Biochemist: How does the starting nanobody sit on its target, a DUF2200 domain-containing protein from the Terrabacteria group?

Target: MDAAIRWLTGFDDDALSYHLGAGITFAHFFAEARINPGTAKITGTVCGVRVETLEDPLMQQIRWLDKLVDELAKGRPLQKILRD

Starting binder: EVQLVESGGGLVQPGGSLRLSCAASGRGFSAYSMAWFRQAPGQEREFVAGISNIFGSTLYADSVRGRFTNSRDNSKNTLYLQMNSLRAEDTAVYYCAAITLIFTDEEPPPSDYAYWGQGTLVTVSS

Predicted complex (target, then binder):
Amino acid sequence: MDAAIRWLTGFDDDALSYHLGAGITFAHFFAEARINPGTAKITGTVCGVRVETLEDPLMQQIRWLDKLVDELAKGRPLQKILRD
Amino acid sequence: EVQLVESGGGLVQPGGSLRLSCAASGRGFSAYSMAWFRQAPGQEREFVAGISNIFGSTLYADSVRGRFTNSRDNSKNTLYLQMNSLRAEDTAVYYCAAITLIFTDEEPPPSDYAYWGQGTLVTVSS
Repeated sequence: MDAAIRWLTGFDDDALSYHLGAGITFAHFFAEARINPGTAKITGTVCGVRVETLEDPLMQQIRWLDKLVDELAKGRPLQKILRD
Repeated sequence: EVQLVESGGGLVQPGGSLRLSCAASGRGFSAYSMAWFRQAPGQEREFVAGISNIFGSTLYADSVRGRFTNSRDNSKNTLYLQMNSLRAEDTAVYYCAAITLIFTDEEPPPSDYAYWGQGTLVTVSS
């Protein structure tokens, strides 16, 4: 799971631990991130909503993460989950 | 896939306390956001409490806020619900449920949850 978060956000292990421990909002967390451009390749549904069609940037970032985590939970290898 | 089994239900007096456990088996427990639902006879399932897979953020129904504490132990694959100051209206079958969605300002409807336990009965009666 941490590897997927690091890929999505550009955080290293130390930065990720810092932001998780700081008790910040998702809005603040993603504002500090360098979003991986491979997110353009993330498509498909999470709870009936296609992630590529979301209008709210913050919700899209949250659902990108949800999509990656769903693929992990289904047993997909990390190499196939990370887009590039 | 996970299988969920609730335990810890029973009979308790008003004002009493009870701790429910939800044991998960299978792979990937840490990837799931976990929730407790409850259902009284003749009523729909009602969201009680949720705890997200990431950040561990919690969400509570207004009716239980300040009385119930939801927590998880990923090393034991277990979800807990500490119920304090119990009231007669807390009487219900309590279910745990799992979903791969971060909880925001609204809980997902029951139909969105991928896995459910079989339930444990809590009766609050004098």

Structural biologist: Every structure and outcome here is a computer prediction, with no laboratory measurement behind it. Numbering is sequential along each chain, not an antibody scheme.

The binder covers a mostly helical site. In CDR1, Tyr32 rests on target Ala73. In CDR2, Ile54 and Phe55 meet hydrophobic side chains. In CDR3, Thr100 hydrogen-bonds to target Asp70, Leu101 and Asp112 touch target Cys47, and Ile102 lies against target Phe26, Ile62, Leu65 and Asp66.

Biochemist: Would you expect Ile102 to Val to loosen the binder's hold?

Structural biologist: Yes, the predicted hold loosens. Isoleucine combines that packing with a backbone hydrogen bond to target Asp66. With the shorter valine, the binder cannot be placed reliably, so its contacts are unknown.

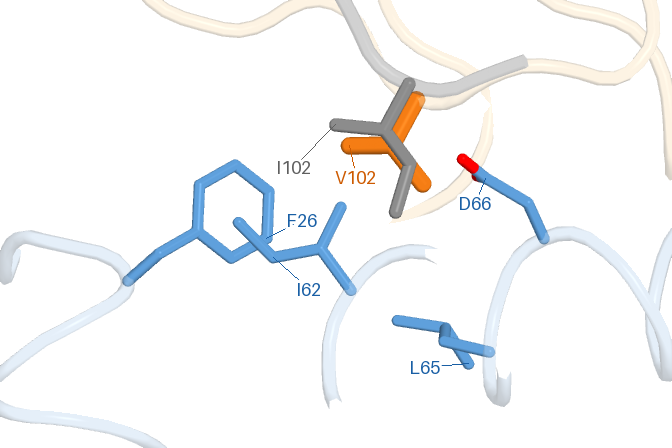
Ile102 to Val beside target Phe26, Ile62, Leu65 and Asp66, with the old side chain gray, the new one orange and target residues blue. Only one of the repeated predictions is pictured each time, with dashes for its possible hydrogen bonds; the text goes by what most predictions agree on, which may be fewer bonds.

Biochemist: Suppose Ile102 to Tyr is introduced instead. What happens?

Structural biologist: Binding is predicted to weaken, again without a trustworthy pose. The ring may be too bulky for isoleucine's place. The starting design stays.

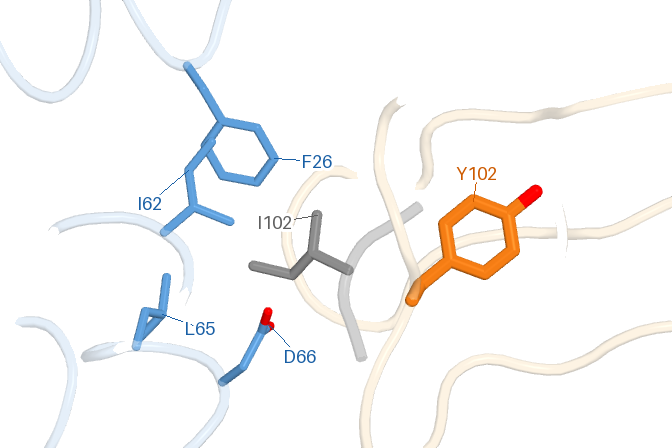
Ile102 to Tyr beside target Phe26, Ile62, Leu65 and Asp66.

Biochemist: Does Ala31 to Tyr, in CDR1, give the target a stronger partner?

Structural biologist: Yes, a far stronger predicted partner, now the best design so far. Alanine only grazes target Met1, Val69 and Ala73, whereas tyrosine settles against Met1, Leu72 and Ala73, probably filling vacant space. Binder Phe55 also gains contact with target Ile24.

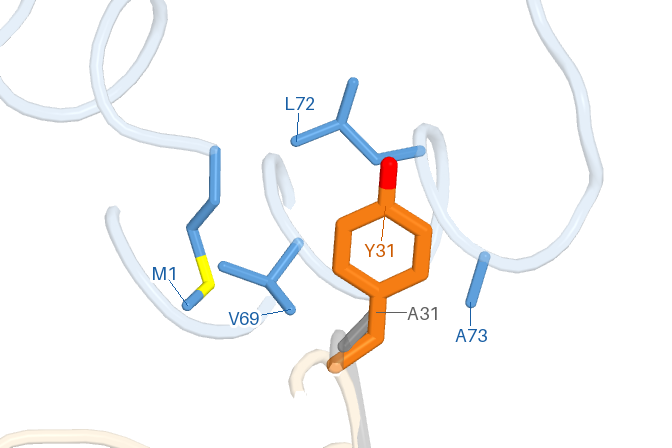
Ala31 to Tyr beside target Met1, Val69, Leu72 and Ala73.

Biochemist: Is Tyr31 to Phe with Leu101 to Phe an improvement?

Structural biologist: No, a predicted regression. Phe31 keeps tyrosine's partners despite lacking the hydroxyl, while position 101 trades target Arg63 for Asp66. Losses elsewhere include binder Ile102's backbone hydrogen bond to target Arg63. Either mutation could be responsible.

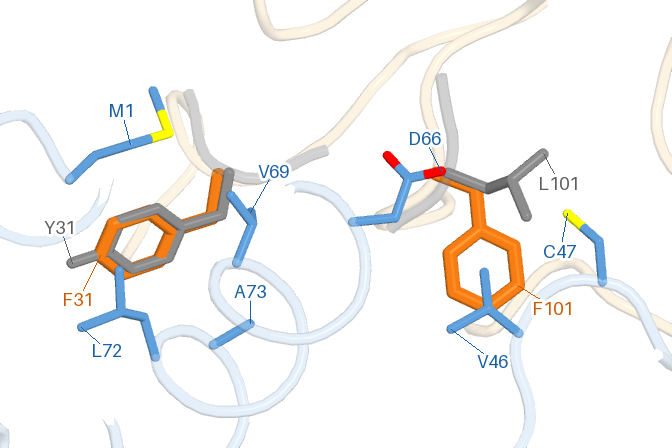
Tyr31 to Phe and Leu101 to Phe, with target Met1, Cys47, Asp66 and Ala73.

Biochemist: Would you expect Phe55 to Leu to loosen the hold?

Structural biologist: No, the modelled hold tightens, and Leu55 is carried forward. It keeps target Leu20, Phe26 and Phe29 while releasing Ile24, and binder Thr104 gains target Ile62. A smaller aliphatic side chain may fit this hydrophobic patch more comfortably.

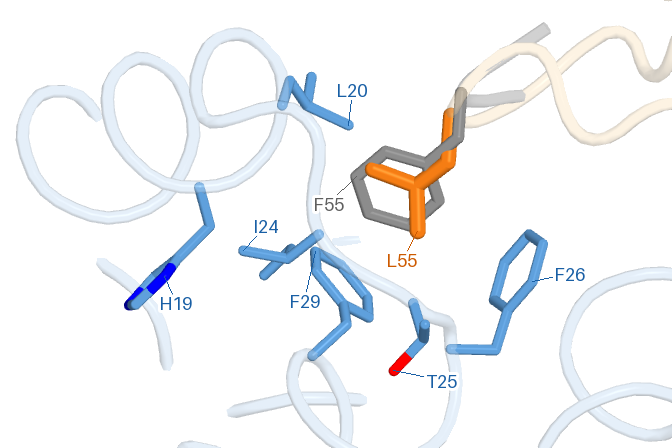
Phe55 to Leu beside target Leu20, Ile24, Phe26 and Phe29.

Biochemist: Suppose CDR3 takes Glu107 to Gly. What happens to binding?

Structural biologist: Little change is predicted. Neither residue touches the target consistently, which may explain why removing the charge matters so little. Glu107 stays.

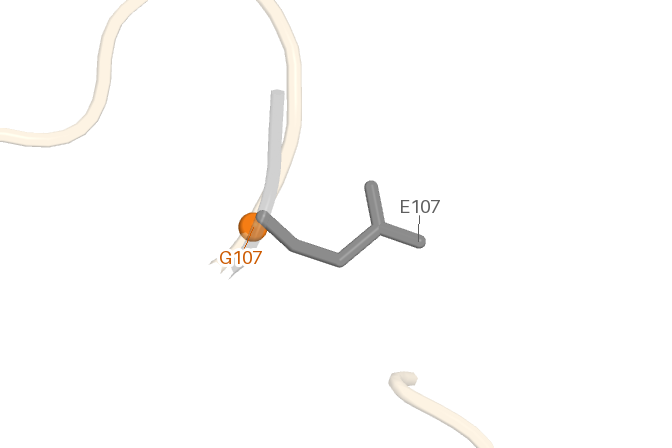
Glu107 to Gly, with no target residue near enough to draw.

Biochemist: Does Leu101 to Phe alone make a stronger partner than the best design so far?

Structural biologist: No, an equivalent one in the prediction, so it is not adopted. Leucine touches target Val46, Cys47, Arg63 and Asp66; the ring keeps only Cys47 and Arg63. Binder Thr100 gains target Val69, perhaps compensating.

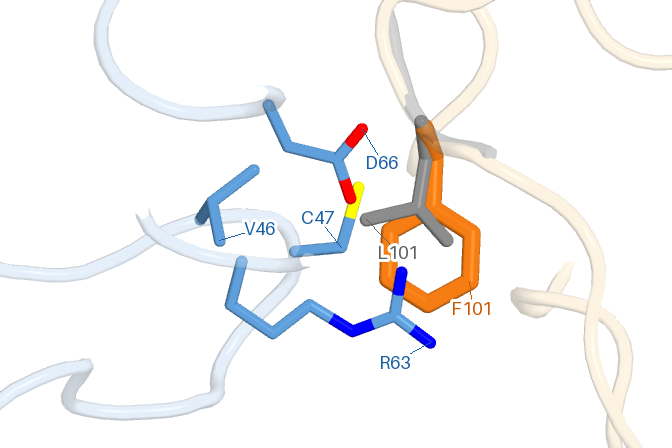
Leu101 to Phe beside target Val46, Cys47, Arg63 and Asp66.

Biochemist: Does Leu101 to Phe with Ser111 to Arg, also in CDR3, improve binding?

Structural biologist: Yes, it is a predicted improvement, and both are kept. Phe101 again narrows its contacts to target Cys47 and Arg63. Since that mutation alone is neutral, Arg111 seems to matter, by itself or with Phe101. Neither serine nor arginine steadily touches the target, so contacts do not explain the gain.

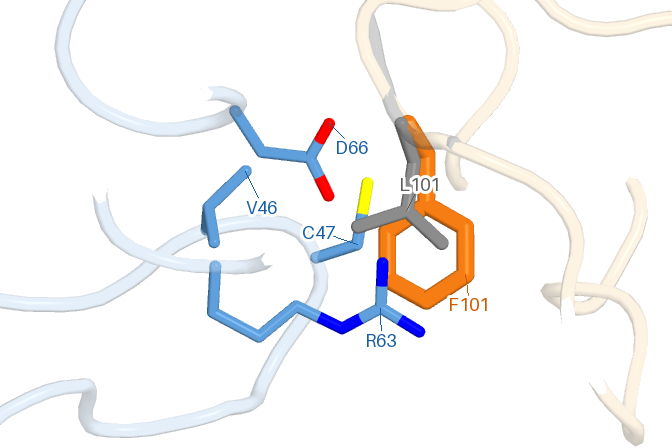
Leu101 to Phe with target Val46, Cys47, Arg63 and Asp66.

Biochemist: Would you expect Ile102 to Thr to loosen the hold?

Structural biologist: Yes, the computed hold loosens. Threonine keeps the backbone hydrogen bonds to target Arg63 and Asp66 and adds another bond to Asp66, but loses packing against Leu65 and Asp66. The polar gain apparently cannot replace isoleucine's hydrophobic bulk.

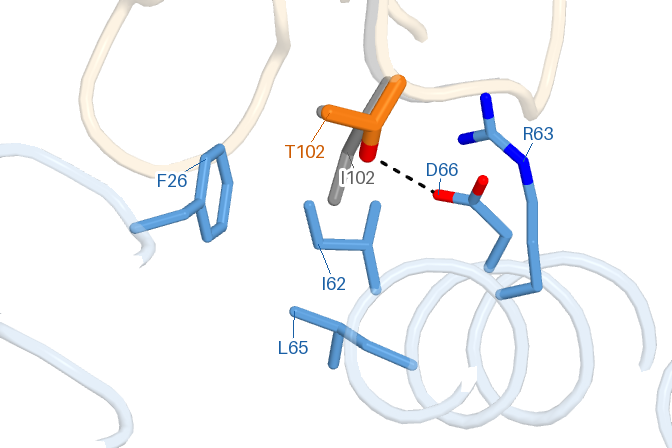
Ile102 to Thr beside target Arg63, Leu65 and Asp66.

Biochemist: Suppose Ser57 to Arg, in CDR2, comes with Phe101 to Met. What follows?

Structural biologist: Predicted binding weakens greatly. Arg57 leans on target Phe26, which serine only brushes, and Met101 adds target Val46 and Asp66. However, binder Tyr32 leaves target Ala73, and binder Thr104 loses its hydrogen bond to target Arg63. Those losses may outweigh the additions, though neither mutation can be singled out.

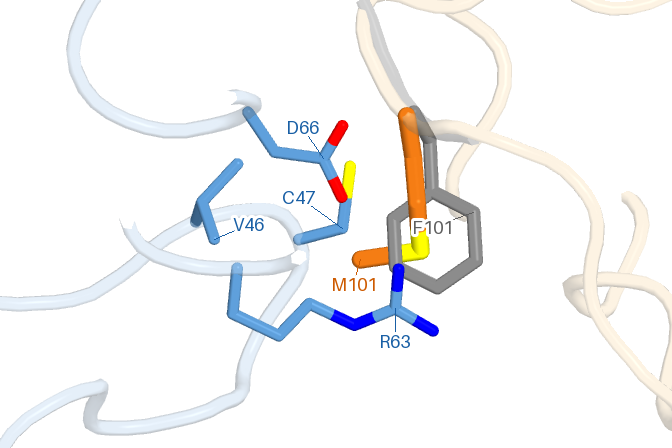
Phe101 to Met beside target Val46, Cys47, Arg63 and Asp66.

Biochemist: Does Tyr32 to Met with Leu55 to Phe make a stronger partner?

Structural biologist: No, a far weaker one is predicted. Met32 lacks tyrosine's contact with target Ala73, while Phe55 keeps leucine's partners. Binder Ile54, Ile99 and Phe101 lose target Phe26, Cys47 and Arg63, respectively. Phenylalanine has already fared worse than leucine at 55, so both mutations may contribute.

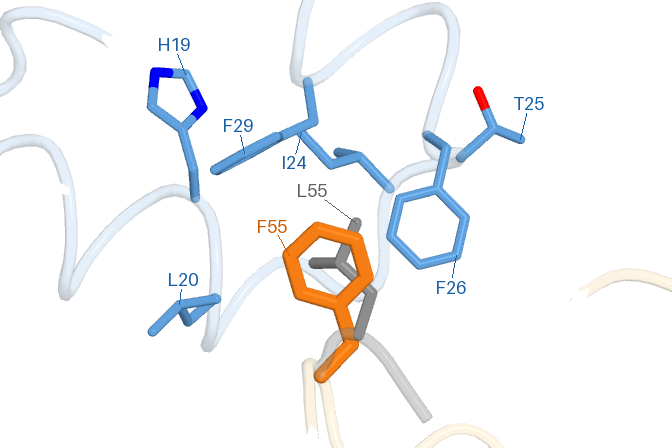
Leu55 to Phe beside target Leu20, Phe26 and Phe29.

Biochemist: Is Ser30 to Lys, in CDR1, with Phe101 to Thr an improvement?

Structural biologist: No, a modelled regression. Lysine reaches target Met1 more fully than serine, but Thr101 exchanges target Arg63 for Asp66. Binder Ile102 loses its backbone bond to that arginine, and binder Tyr32 and Ile99 lose packing. The mutations' effects cannot be separated.

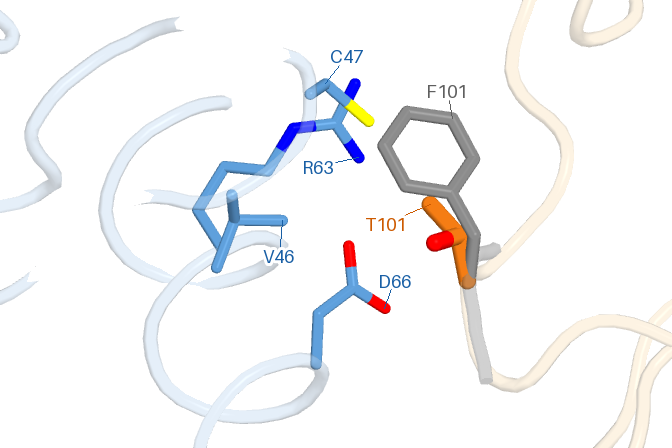
Phe101 to Thr beside target Cys47, Arg63 and Asp66.

Biochemist: Would you expect Tyr32 to Leu to loosen the hold?

Structural biologist: Yes, the predicted hold loosens sharply. Leucine gives up target Ala73 and finds no steady partner. Despite some new contacts elsewhere, binder Ile99, Thr100 and Phe101 lose packing against target Cys47, Asp70 and Arg63, respectively. Tyrosine's ring may therefore help position CDR3.

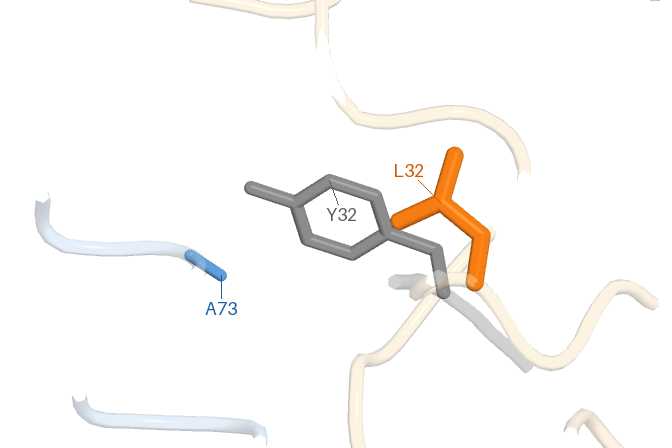
Tyr32 to Leu beside target Ala73.

Biochemist: Suppose Tyr31 to Trp and Phe101 to Ser come together. What happens?

Structural biologist: Binding is expected to weaken greatly. Tryptophan keeps tyrosine's partners, but the small, polar serine loses target Arg63 and only skims Cys47 and Asp66. Binder Thr100's hydrogen bond to target Asp70 also disappears. Lost packing is a plausible cause, though tryptophan's bulk could contribute.

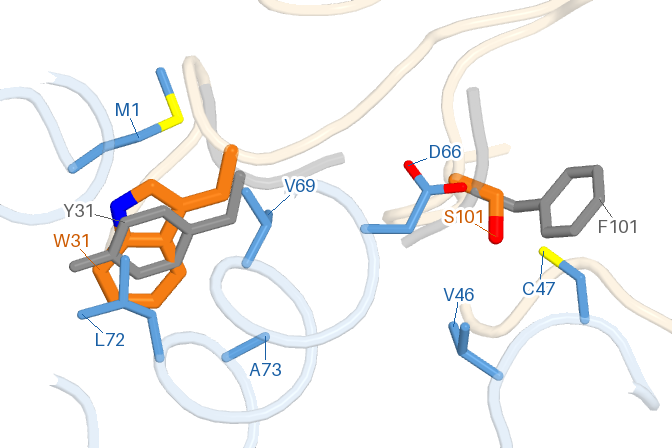
Tyr31 to Trp and Phe101 to Ser, with target Met1, Cys47, Asp66 and Ala73.

Biochemist: Does Tyr31 to His make a stronger partner than the best design so far?

Structural biologist: No, a weaker predicted partner. Both rings touch target Met1, Leu72 and Ala73, so the contacts leave this unexplained. The smaller, more polar histidine may suit that nonpolar surface less well.

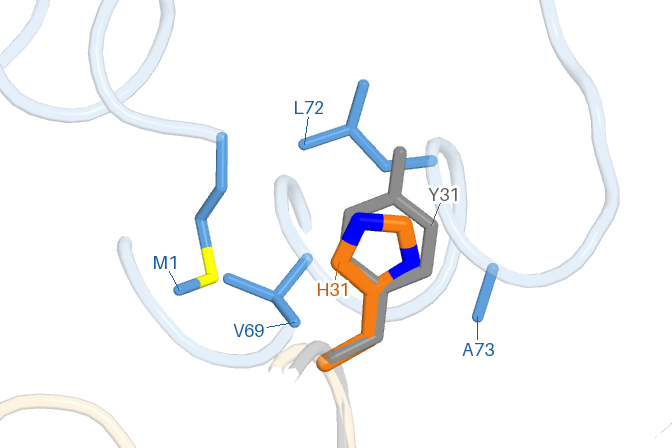
Tyr31 to His beside target Met1, Leu72 and Ala73.

Biochemist: Does Ser30 to Trp improve binding?

Structural biologist: No, it is a computed regression. Tryptophan, like serine, scarcely reaches target Met1. Its bulk adds no packing, and the contacts show no clear cause for the decline.

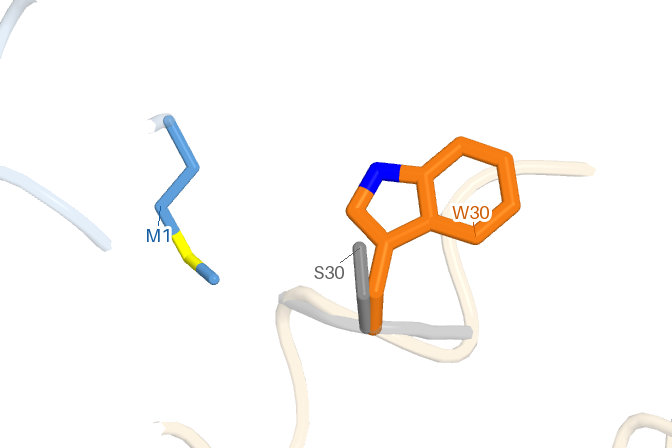
Ser30 to Trp beside target Met1.

Biochemist: Would you expect Ile102 to Val to loosen the hold of the best design so far?

Structural biologist: Yes, it is predicted to loosen, as in the starting design. Here valine retains the backbone hydrogen bonds but loses target Leu65. Threonine loses it too, suggesting that isoleucine's extra reach matters.

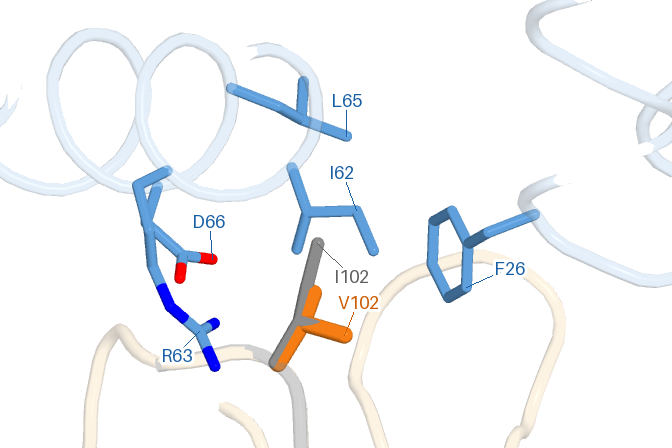
Ile102 to Val beside target Phe26, Ile62, Leu65 and Asp66.

Biochemist: Suppose CDR3 takes Thr104 to Ile. What happens to binding?

Structural biologist: Little change is expected. Isoleucine keeps target Ile62 and gains Phe26, but gives up Met59 and the hydrogen bond to Arg63. The exchange seems roughly even, and Thr104 stays.

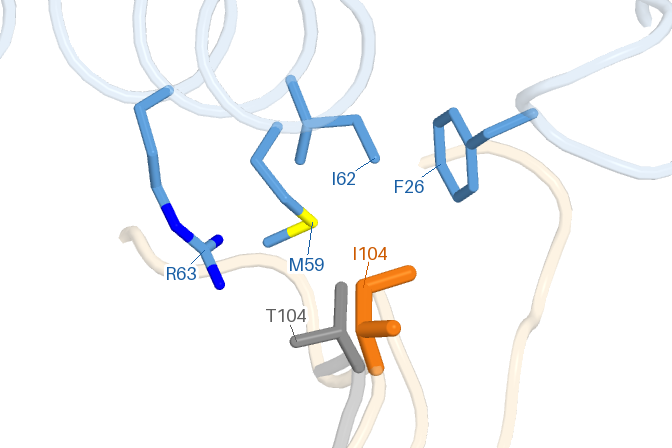
Thr104 to Ile beside target Phe26, Met59, Ile62 and Arg63.

Biochemist: Which design is best overall?

Structural biologist: The one carrying Ala31 to Tyr, Phe55 to Leu, Leu101 to Phe and Ser111 to Arg. Its predicted binding is far better than the starting design's, and its interface is modelled with confidence.

Final binder: EVQLVESGGGLVQPGGSLRLSCAASGRGFSYYSMAWFRQAPGQEREFVAGISNILGSTLYADSVRGRFTNSRDNSKNTLYLQMNSLRAEDTAVYYCAAITFIFTDEEPPPRDYAYWGQGTLVTVSS

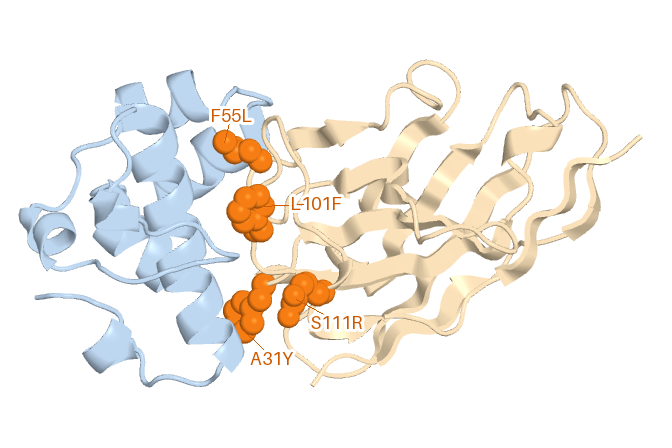
The whole final complex, with the target pale blue, the binder pale orange and side chains that differ from the start as orange spheres.

Biochemist: What does this target want from a binder?

Structural biologist: The predictions favor tyrosines at binder positions 31 and 32, together covering target Met1, Leu72 and Ala73, and leucine over phenylalanine at 55, against target Leu20, Phe26 and Phe29. In CDR3, they favor Ile102 reaching target Leu65, and Phe101 against target Cys47 and Arg63 when accompanied by binder Arg111. The best design also retains Thr100's hydrogen bond to target Asp70, while binder position 104 tolerates isoleucine and 107 tolerates glycine.

They argue against shorter, polar or aromatic replacements at 102, aliphatic ones at 32, histidine at 31 and tryptophan at 30. Small polar residues at 101 also look unfavorable, although that evidence comes only from paired mutations.